# Substitutions in a minibinder against thiamine-phosphate pyrophosphorylase

The target is thiamine-phosphate pyrophosphorylase from Sphingomonadaceae.

Target sequence: MLPRQTLFTDERMGDALLPAIERLPRGSGVVLRHDRLSREARRALAERIAALARDKGLILSVAGDMALARHVGAAMVHRPESDPGGLPFSLPVHDEEEARAAADRGAALVYVSPVHPTRSHPGAPALGEAEAIRLARLSGCPAIALGGMTADRYAAIEKDFAGWAAISAFM

Starting binder sequence: NKFDNVKEMTIEEIFQLAKSLFEKGKFKELIELLEKVLKDYDFEKKEDKSMFKFAYEMVLEDYEYYEKYNQ

Backbone model:
């Protein structure tokens, strides 16, 4: 079962990160990013988050690093840096070219963004709901709505997406 | 001020109020709440303060962007 809501981690969360993960409902997703950490610090954080995910019933994805994803037993790798080697992977989708590429690569999941205006994508105008839905369908796999999302905004498009994601303290 | 009583509230009550305002898109009111909490509340745990600081920073960024595209 795919998560209805997914937290993308952000280095600005600091001490708030682990408590925010602990507040997530069972079955929620976490995508560990934190790419600016040293290798050792990122591995330690991944291990702590993986332990929480096992305890709380969360679905963990690790961005980029396939070996780290496997080491912590992540369910998925997001934007794999190398051949995922059978591990399910997810890809971002911002436009038609990326949607078709996700389909061609056999992505298990896509994150379509930005659905609504957000500072996380300051250089790109929001897709809007209609375009986000079109891209989700074009990707040929389940899609999660990202970018300017709240639970209320997700309700408007929940029939067209598997879930929503955000960088937020209020999930 | 609508939020003068934050010192009388628990962290959980404040969090649930903030979450409700966020989910309803009441960002101006949310900013007012978060500013009051960060100014006046005596946090027992630094993690709670960090959470409200992060929430405030994100909402300020999104509110500026929101005002531009969603008025």
């Amino acid at each position: 079962m795919l998560p209805r809501q997914t937290l993308f981690t952000d280095e600005r969360m600091g001490d708030a990160l682990l408590p925010a993960i602990e507040r997530l409902p069972r079955g929620s997703g976490v995508v560990l990013r934190h790419d600016r950490l040293s290798r050792e610090a990122r591995r330690a954080l991944a291990e702590r988050i993986a332990a929480l995910a096992r305890d709380k019933g969360l679905i963990l994805s690790v961005a980029g690093d396939m070996a780290l994803a496997r080491h912590v037993g992540a369910a998925m790798v997001h934007r794999p840096e190398s051949d995922p080697g059978g591990l399910p992977f997810s890809l971002p989708v911002h436009d038609e070219e990326e949607a078709r590429a996700a389909a061609d690569r056999g992505a298990a999941l896509v994150y379509v963004s930005p659905v609504h205006p957000t500072r996380s994508h300051p250089g790109a105008p929001a897709l809007g709901e209609a375009e986000a839905i079109r891209l989700a369908r074009l990707s040929g796999c389940p899609a999660i709505a990202l970018g300017g999302m709240t639970a209320d905004r997700y309700a408007a498009i929940e029939k067209d997406f598997a879930g929503w994601a955000a960088i937020s303290a209020f999930m | 001020n609508k939020f003068d009583n934050v010192k009388e509230m628990t962290i959980e009550e404040i969090f649930q109020l903030a979450k409700s305002l966020f989910e309803k898109g009441k960002f101006k009111e949310l900013i007012e709440l978060l500013e009051k909490v960060l100014k006046d509340y005596d946090f027992e745990k630094k993690e709670d303060k960090s959470m409200f600081k992060f929430a405030y920073e994100m909402v300020l960024e999104d509110y500026e962007y929101y005002e531009k595209y969603n008025q």

All structures and binding effects here are computed rather than measured, and may be mistaken.

## Step 1: Glu47Met and Phe54Leu

Both positions lie in the binder's fourth helix. Glu47 rests against target Asp15 and Pro19, while Phe54 covers target Asp10, Arg12, Met13 and Ala169.

The variant is predicted to bind more weakly than the starting design, which remains the incumbent. Met47 keeps only Asp15, and Leu54 only Arg12 and Met13. Leucine is probably too small to span the patch the ring covers, though either substitution could be responsible.

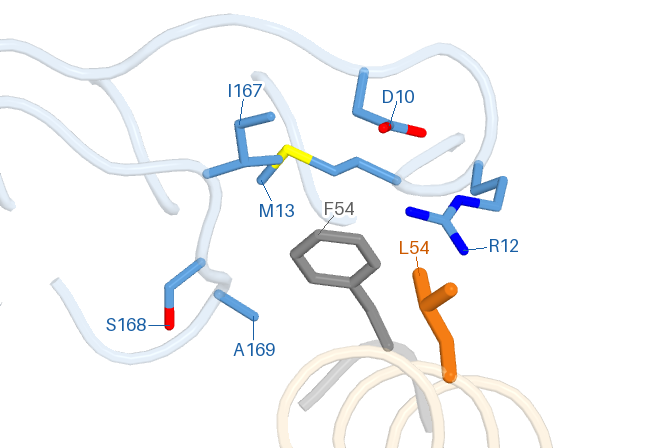
Binder Phe54Leu near target Asp10, Arg12, Met13 and Ala169, with the old side chain gray, the new one orange and target residues blue. These views use one predicted model apiece and draw its polar contacts as dashes; some don't hold up in repeat predictions, and the text doesn't count them.

## Step 2: Phe22Ile and Asn70Tyr

Phe22, in the binder's second helix, lies against target Thr150 and Phe170. Asn70, ending helix 4, only grazes target Arg153.

Predicted binding is reduced. Tyr70 reaches target Pro117, but Ile22 trades its partners for Met171 and the binder sits differently. Binder Ala18, Lys19 and Leu30 all leave target Phe170, suggesting that the ring at 22 helps hold this hydrophobic cluster together.

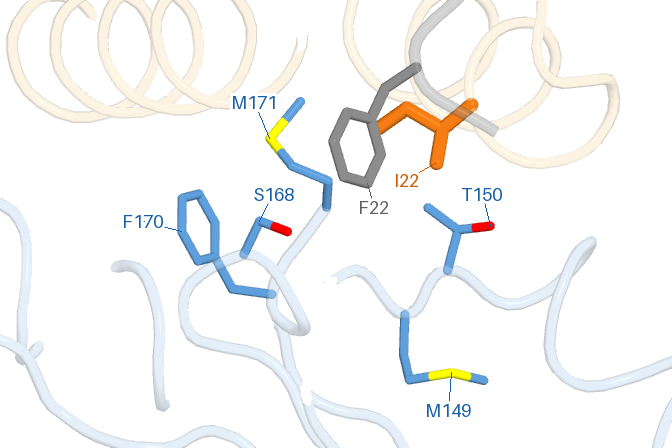
Binder Phe22Ile beside target Thr150, Phe170 and Met171.

## Step 3: Phe22Leu, Ser50Met and Glu61Gln

Alongside Phe22, two helix 4 residues change: Ser50, which brushes target Asp15 and Ala16, and Glu61, which forms a salt bridge with target Arg12.

The combination is predicted to be deleterious. Leu22 keeps Phe170 but not Thr150, Met50 touches Asp15, and uncharged Gln61 lies against target Arg119 with no salt bridge. The smaller side chain at 22 and the missing charge at 61 are both plausible costs.

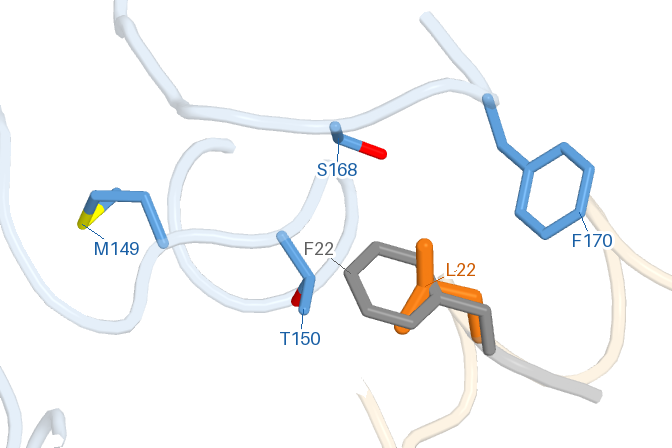
Binder Phe22Leu among target Met149, Thr150, Ser168 and Phe170.

## Step 4: Phe15Tyr and Tyr65Trp

Binder Phe15, in helix 2, contacts target Arg23 and Phe170. Tyr65, in helix 4, lies along the target loop of Pro117, Thr118 and Arg119.

Predicted binding is essentially unchanged, and the incumbent stays. Tyr15 keeps both partners, whereas Trp65 keeps only Pro117, which binder Tyr69 no longer touches. Both sites seem to tolerate another aromatic ring, although opposing effects could be cancelling.

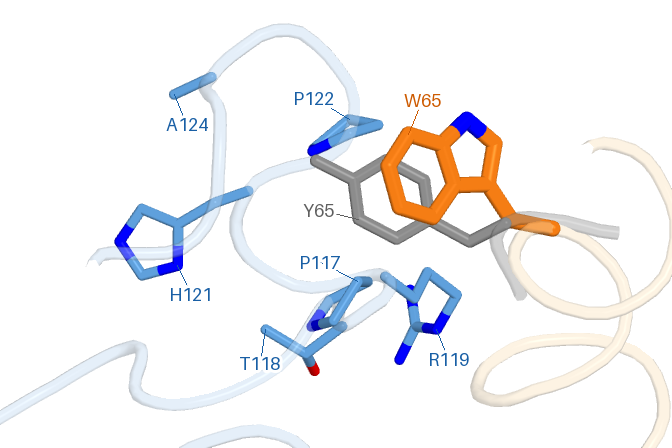
Binder Tyr65Trp at the target loop containing Pro117, Thr118 and Arg119.

## Step 5: Ala18Tyr and Val59Ile

Ala18, in helix 2, sets its methyl group against target Phe170, which Val59 in helix 4 scarcely reaches.

This pair is expected to hurt. Tyr18 meets target Met171 instead, Ile59 has no lasting contact, and the binder moves, taking its Phe15, Lys19 and Leu30 off Phe170. A large ring at 18 probably fills the space that Phe170 needs.

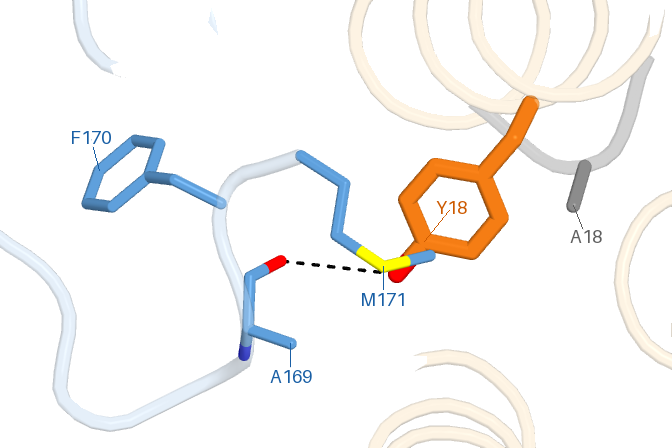
Binder Ala18Tyr next to target Ala169, Phe170 and Met171.

## Step 6: Lys19Leu and Phe22Trp

Binder Lys19, in helix 2, leans on target Phe170 and hydrogen-bonds to the backbone of Met171. One turn along, Phe22 contacts target Thr150 and Phe170.

By the score, the variant is inferior. Leu19 keeps Phe170, but its side chain cannot hydrogen-bond. Trp22 retains both partners, while binder Leu30 loses Phe170 and binder Phe15 loses target Arg23. The lost bond, crowding by tryptophan, or both may be the cause.

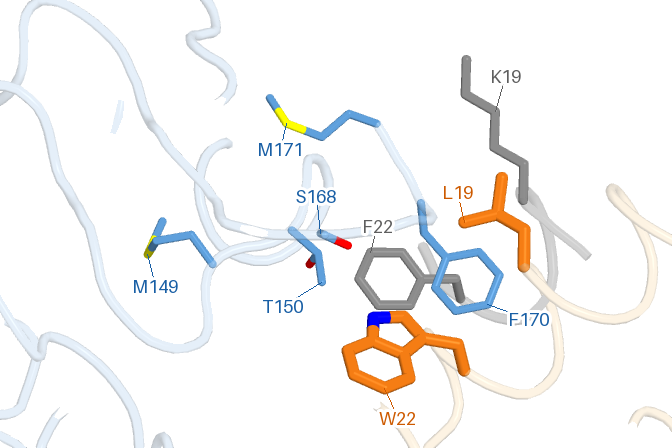
Binder Phe22Trp and Lys19Leu around target Thr150, Phe170 and Met171.

## Step 7: Ala18Met, Glu47Gln and Met58Pro

Binder Ala18 touches target Phe170, and Glu47 touches target Asp15 and Pro19. Met58, midway along helix 4, lightly meets target Ile167.

Predicted binding is sharply reduced. The model cannot place the binder reliably, so no new contacts can be read. Proline lacks the backbone NH that a helix needs and may distort helix 4, while methionine at 18 may crowd Phe170.

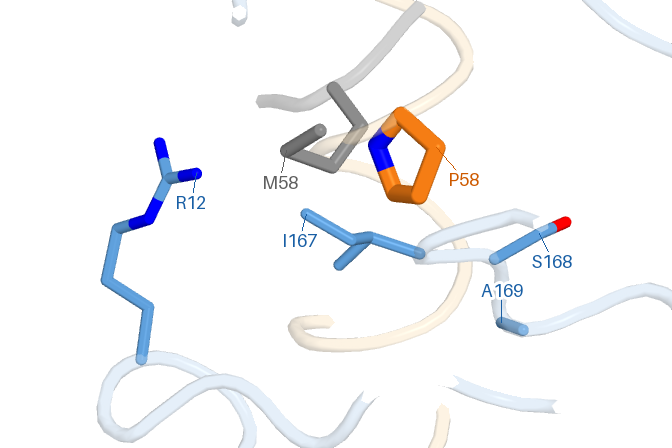
Binder Met58Pro, overlaid on the incumbent's pose, near target Arg12, Ile167, Ser168 and Ala169.

## Step 8: Ala18Met, Glu47Arg and Phe54Lys

Binder Ala18 and Glu47 change again, now with Phe54, whose ring covers the patch around target Arg12 and Met13.

The variant is predicted to bind far more weakly, again with no trustworthy placement. Lysine at 54 would swap a hydrophobic ring for a positive charge beside Arg12, a likely mismatch. Ala18Met is shared with step 7, however, and could contribute to both results.

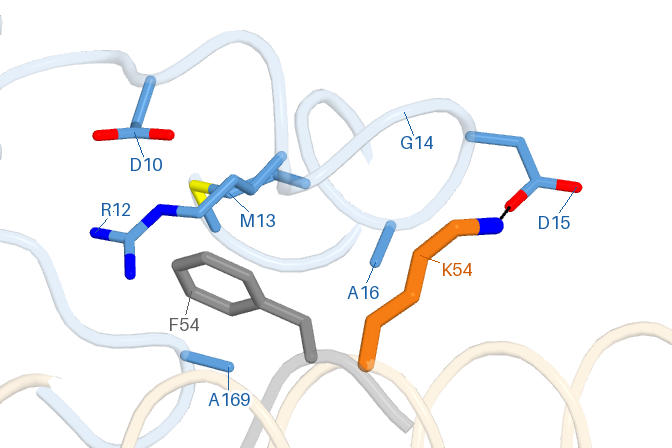
Binder Phe54Lys near target Asp10, Arg12, Met13 and Ala169.

## Step 9: Glu23Asn and Tyr66Glu

Binder Glu23, in helix 2, skims target Thr150, Ala151, Asp152 and Phe170. Tyr66, in helix 4, makes only glancing contact with target Arg153.

This variant is predicted to bind more tightly and becomes the incumbent, carrying both substitutions forward. Asn23 rests on Ala151 and hydrogen-bonds to the backbones of Ala151 and Phe170, while its own backbone bonds to that of Asp152. Glu66 forms a salt bridge with Arg153 and touches target Pro117, and binder Leu34 joins the Phe170 cluster. A short amide suits exposed backbone and an acid suits arginine, so either could supply the gain.

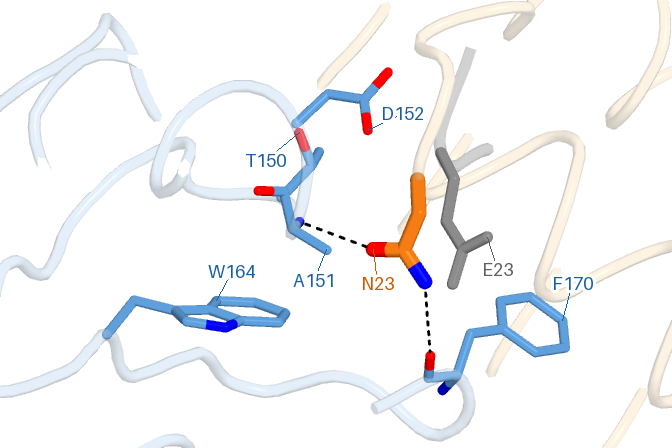
Binder Glu23Asn among target Thr150, Ala151, Asp152 and Phe170.

## Step 10: Asn23Asp and Met51Val

Binder Asn23 holds the backbone bonds just described. Met51, in helix 4, contacts target Pro19, Arg23 and Ala169.

The pair is predicted to be neutral and is not kept. Asp23 loses the bonds to Ala151 and Phe170, but keeps the Asp152 link and bonds to target Thr150 through backbone. Val51 settles on target Ala16 and Pro19. Binder Lys19 gains a bond to the Phe170 backbone, which may offset the losses.

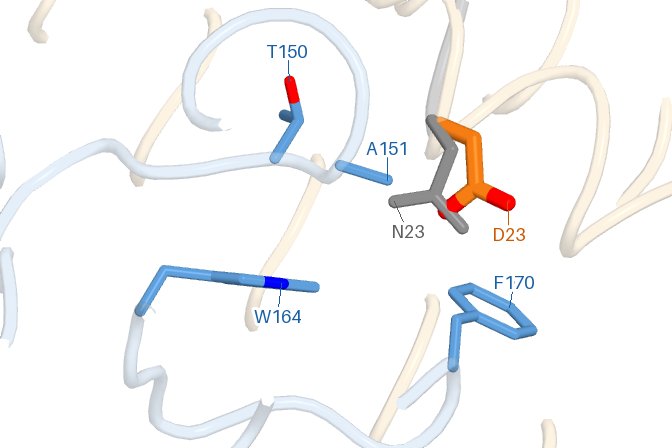
Binder Asn23Asp beside target Thr150, Ala151, Trp164 and Phe170.

## Step 11: Phe27Tyr and Tyr69Met

Phe27, in the binder's third helix, touches target Thr150. Tyr69, late in helix 4, rests on target Pro117 and hydrogen-bonds to the backbone of Ala126.

These substitutions are expected to hurt badly. Tyr27 only grazes target Thr150 and Arg153, and Met69 keeps Pro117 without the hydrogen bond. Binder Asn23 also loses its bond to Phe170. Loosening two separate sites at once may account for the large drop.

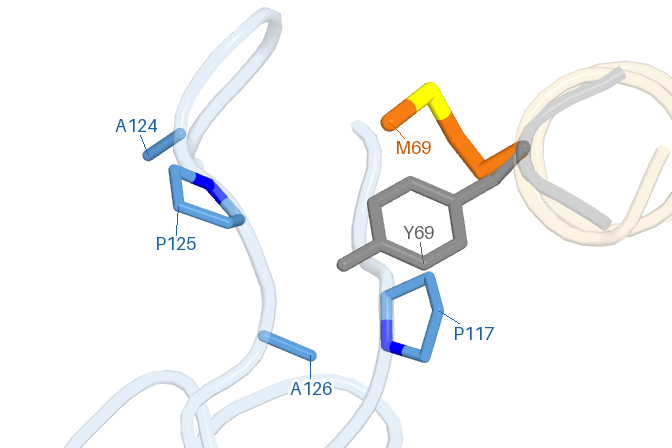
Binder Tyr69Met near target Pro117, Pro125 and Ala126.

## Step 12: Ala18Gly, Lys24Arg and Tyr69His

Binder Ala18 contacts target Phe170, Lys24 in the same helix brushes target Asp152, and Tyr69 links target Pro117 and Ala126.

The result is inferior to the incumbent by the score. Gly18 hardly reaches Phe170, Arg24 stays marginal, and His69 has no persistent partner. The bond from binder Asn23 to Phe170 again disappears. Glycine removes a methyl group and tends to weaken helices, while histidine probably lacks tyrosine's reach.

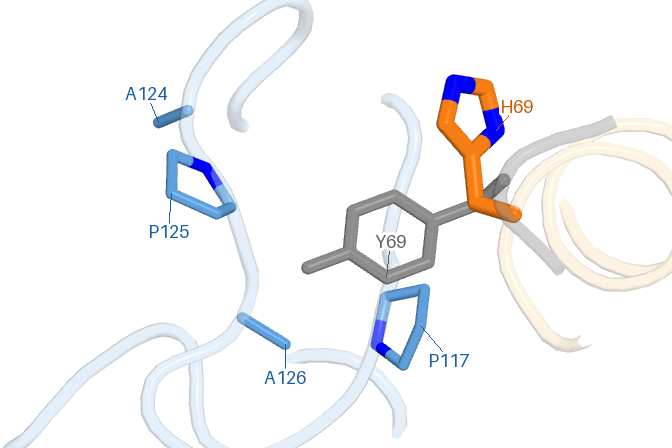
Binder Tyr69His with target Pro117, Ala124, Pro125 and Ala126.

## Step 13: Tyr65Glu, Glu66Met and Tyr69Lys

All three sit late in helix 4 and touch target Pro117. In the incumbent, Tyr65 also contacts target Thr118, Arg119 and Pro122 and bonds to the Gly123 backbone. Glu66 pairs with Arg153, and Tyr69 bonds to Ala126.

Together they are predicted to be deleterious. Glu65 loses Pro122 and Gly123, Met66 loses the salt bridge, and Lys69 only skims its old partners. Flexible chains probably match this proline-rich loop less well than flat rings, though the lost charge pair may matter too.

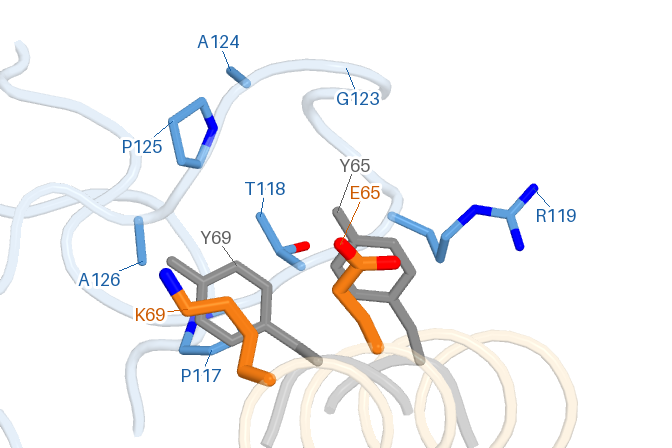
Binder Tyr65Glu and Tyr69Lys along target Pro117, Thr118, Arg119, Gly123 and Ala126.

## Step 14: Ser50Ala, Met51Val and Glu67Gln

In helix 4, Ser50 touches target Asp15, Met51 spans target Pro19, Arg23 and Ala169, and Glu67 has no regular partner.

Predicted binding is improved, and all three substitutions enter the new incumbent. Ala50 contacts target Asp15 and Ala16, Val51 contacts Ala16 and Pro19, and Gln67 remains unengaged. Binder Asp48 gains a salt bridge with target Arg23. Compact nonpolar side chains may fit this target helix more closely, but Met51Val also appears in the neutral step 10 and cannot take the credit alone.

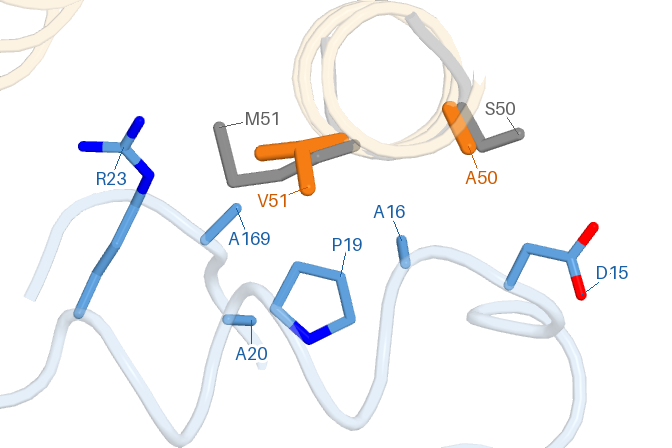
Binder Met51Val and Ser50Ala facing target Asp15, Ala16, Pro19 and Arg23.

## Step 15: Glu8Leu and Asn70Ala

Neither binder Glu8, in helix 1, nor Asn70, ending helix 4, consistently touches the target in the incumbent.

The variant is predicted to bind much more weakly and is dropped. The new residues also stay clear of the target. Elsewhere, binder Asn23 and Asp62 lose hydrogen bonds to target Phe170 and Thr118 respectively, and binder Glu66 leaves Pro117. Contacts at the substituted positions do not explain this.

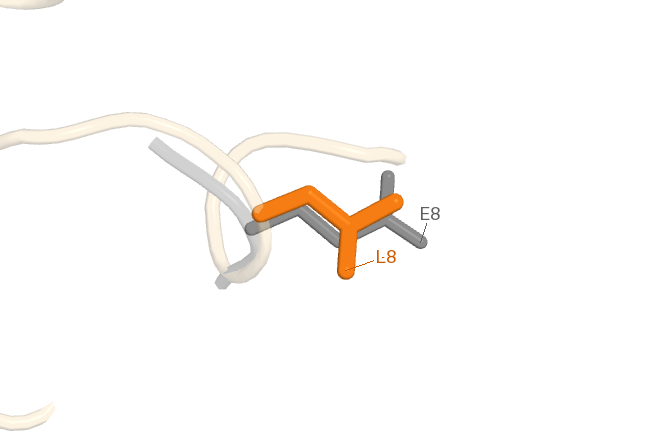
Binder Glu8Leu, with no target residue close enough to be drawn.

## The resulting design

The best design comes from step 14 and carries Glu23Asn, Ser50Ala, Met51Val, Tyr66Glu and Glu67Gln. It is far superior to the start by the score, and its interface is modelled with confidence.

Final binder sequence: NKFDNVKEMTIEEIFQLAKSLFNKGKFKELIELLEKVLKDYDFEKKEDKAVFKFAYEMVLEDYEYEQKYNQ

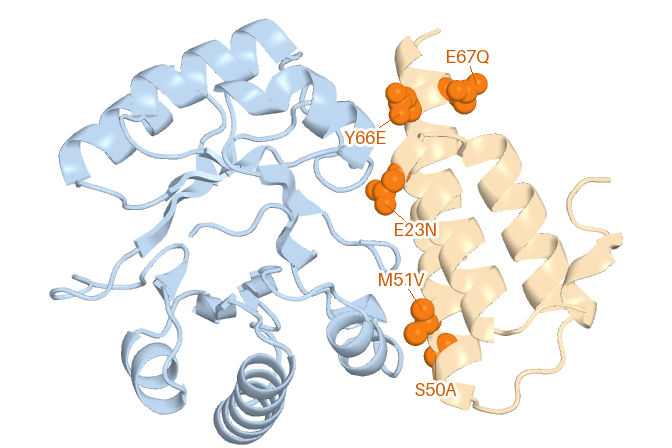
The whole final complex, with the target pale blue, the binder pale orange and side chains that differ from the start as orange spheres.

## What this target wants from a binder

The predictions favor a hydrophobic pocket around target Phe170, built from binder Phe15, Ala18, Lys19, Phe22, Leu30, Leu34 and Ala55. Within it they favor an aromatic at 15, alanine at 18, phenylalanine at 22 and a lysine at 19 that can bond to backbone. Nearby, Phe27 covers target Thr150, and a short polar residue at 23 bonds to the adjacent backbone.

Along helix 4, they favor compact nonpolar residues at 50 and 51 against target Ala16, phenylalanine at 54 over Arg12 and Met13, an aromatic at 65 and tyrosine at 69 against the Pro117 loop. Acids at binder positions 48, 61 and 66 pair with target Arg23, Arg12 and Arg153 respectively.

They disfavor resizing 18 or 22, shrinking or charging 54, putting proline within helix 4 and replacing Tyr69, and they warn that positions away from the interface can matter. Because every step combines substitutions, each single-position preference remains an inference.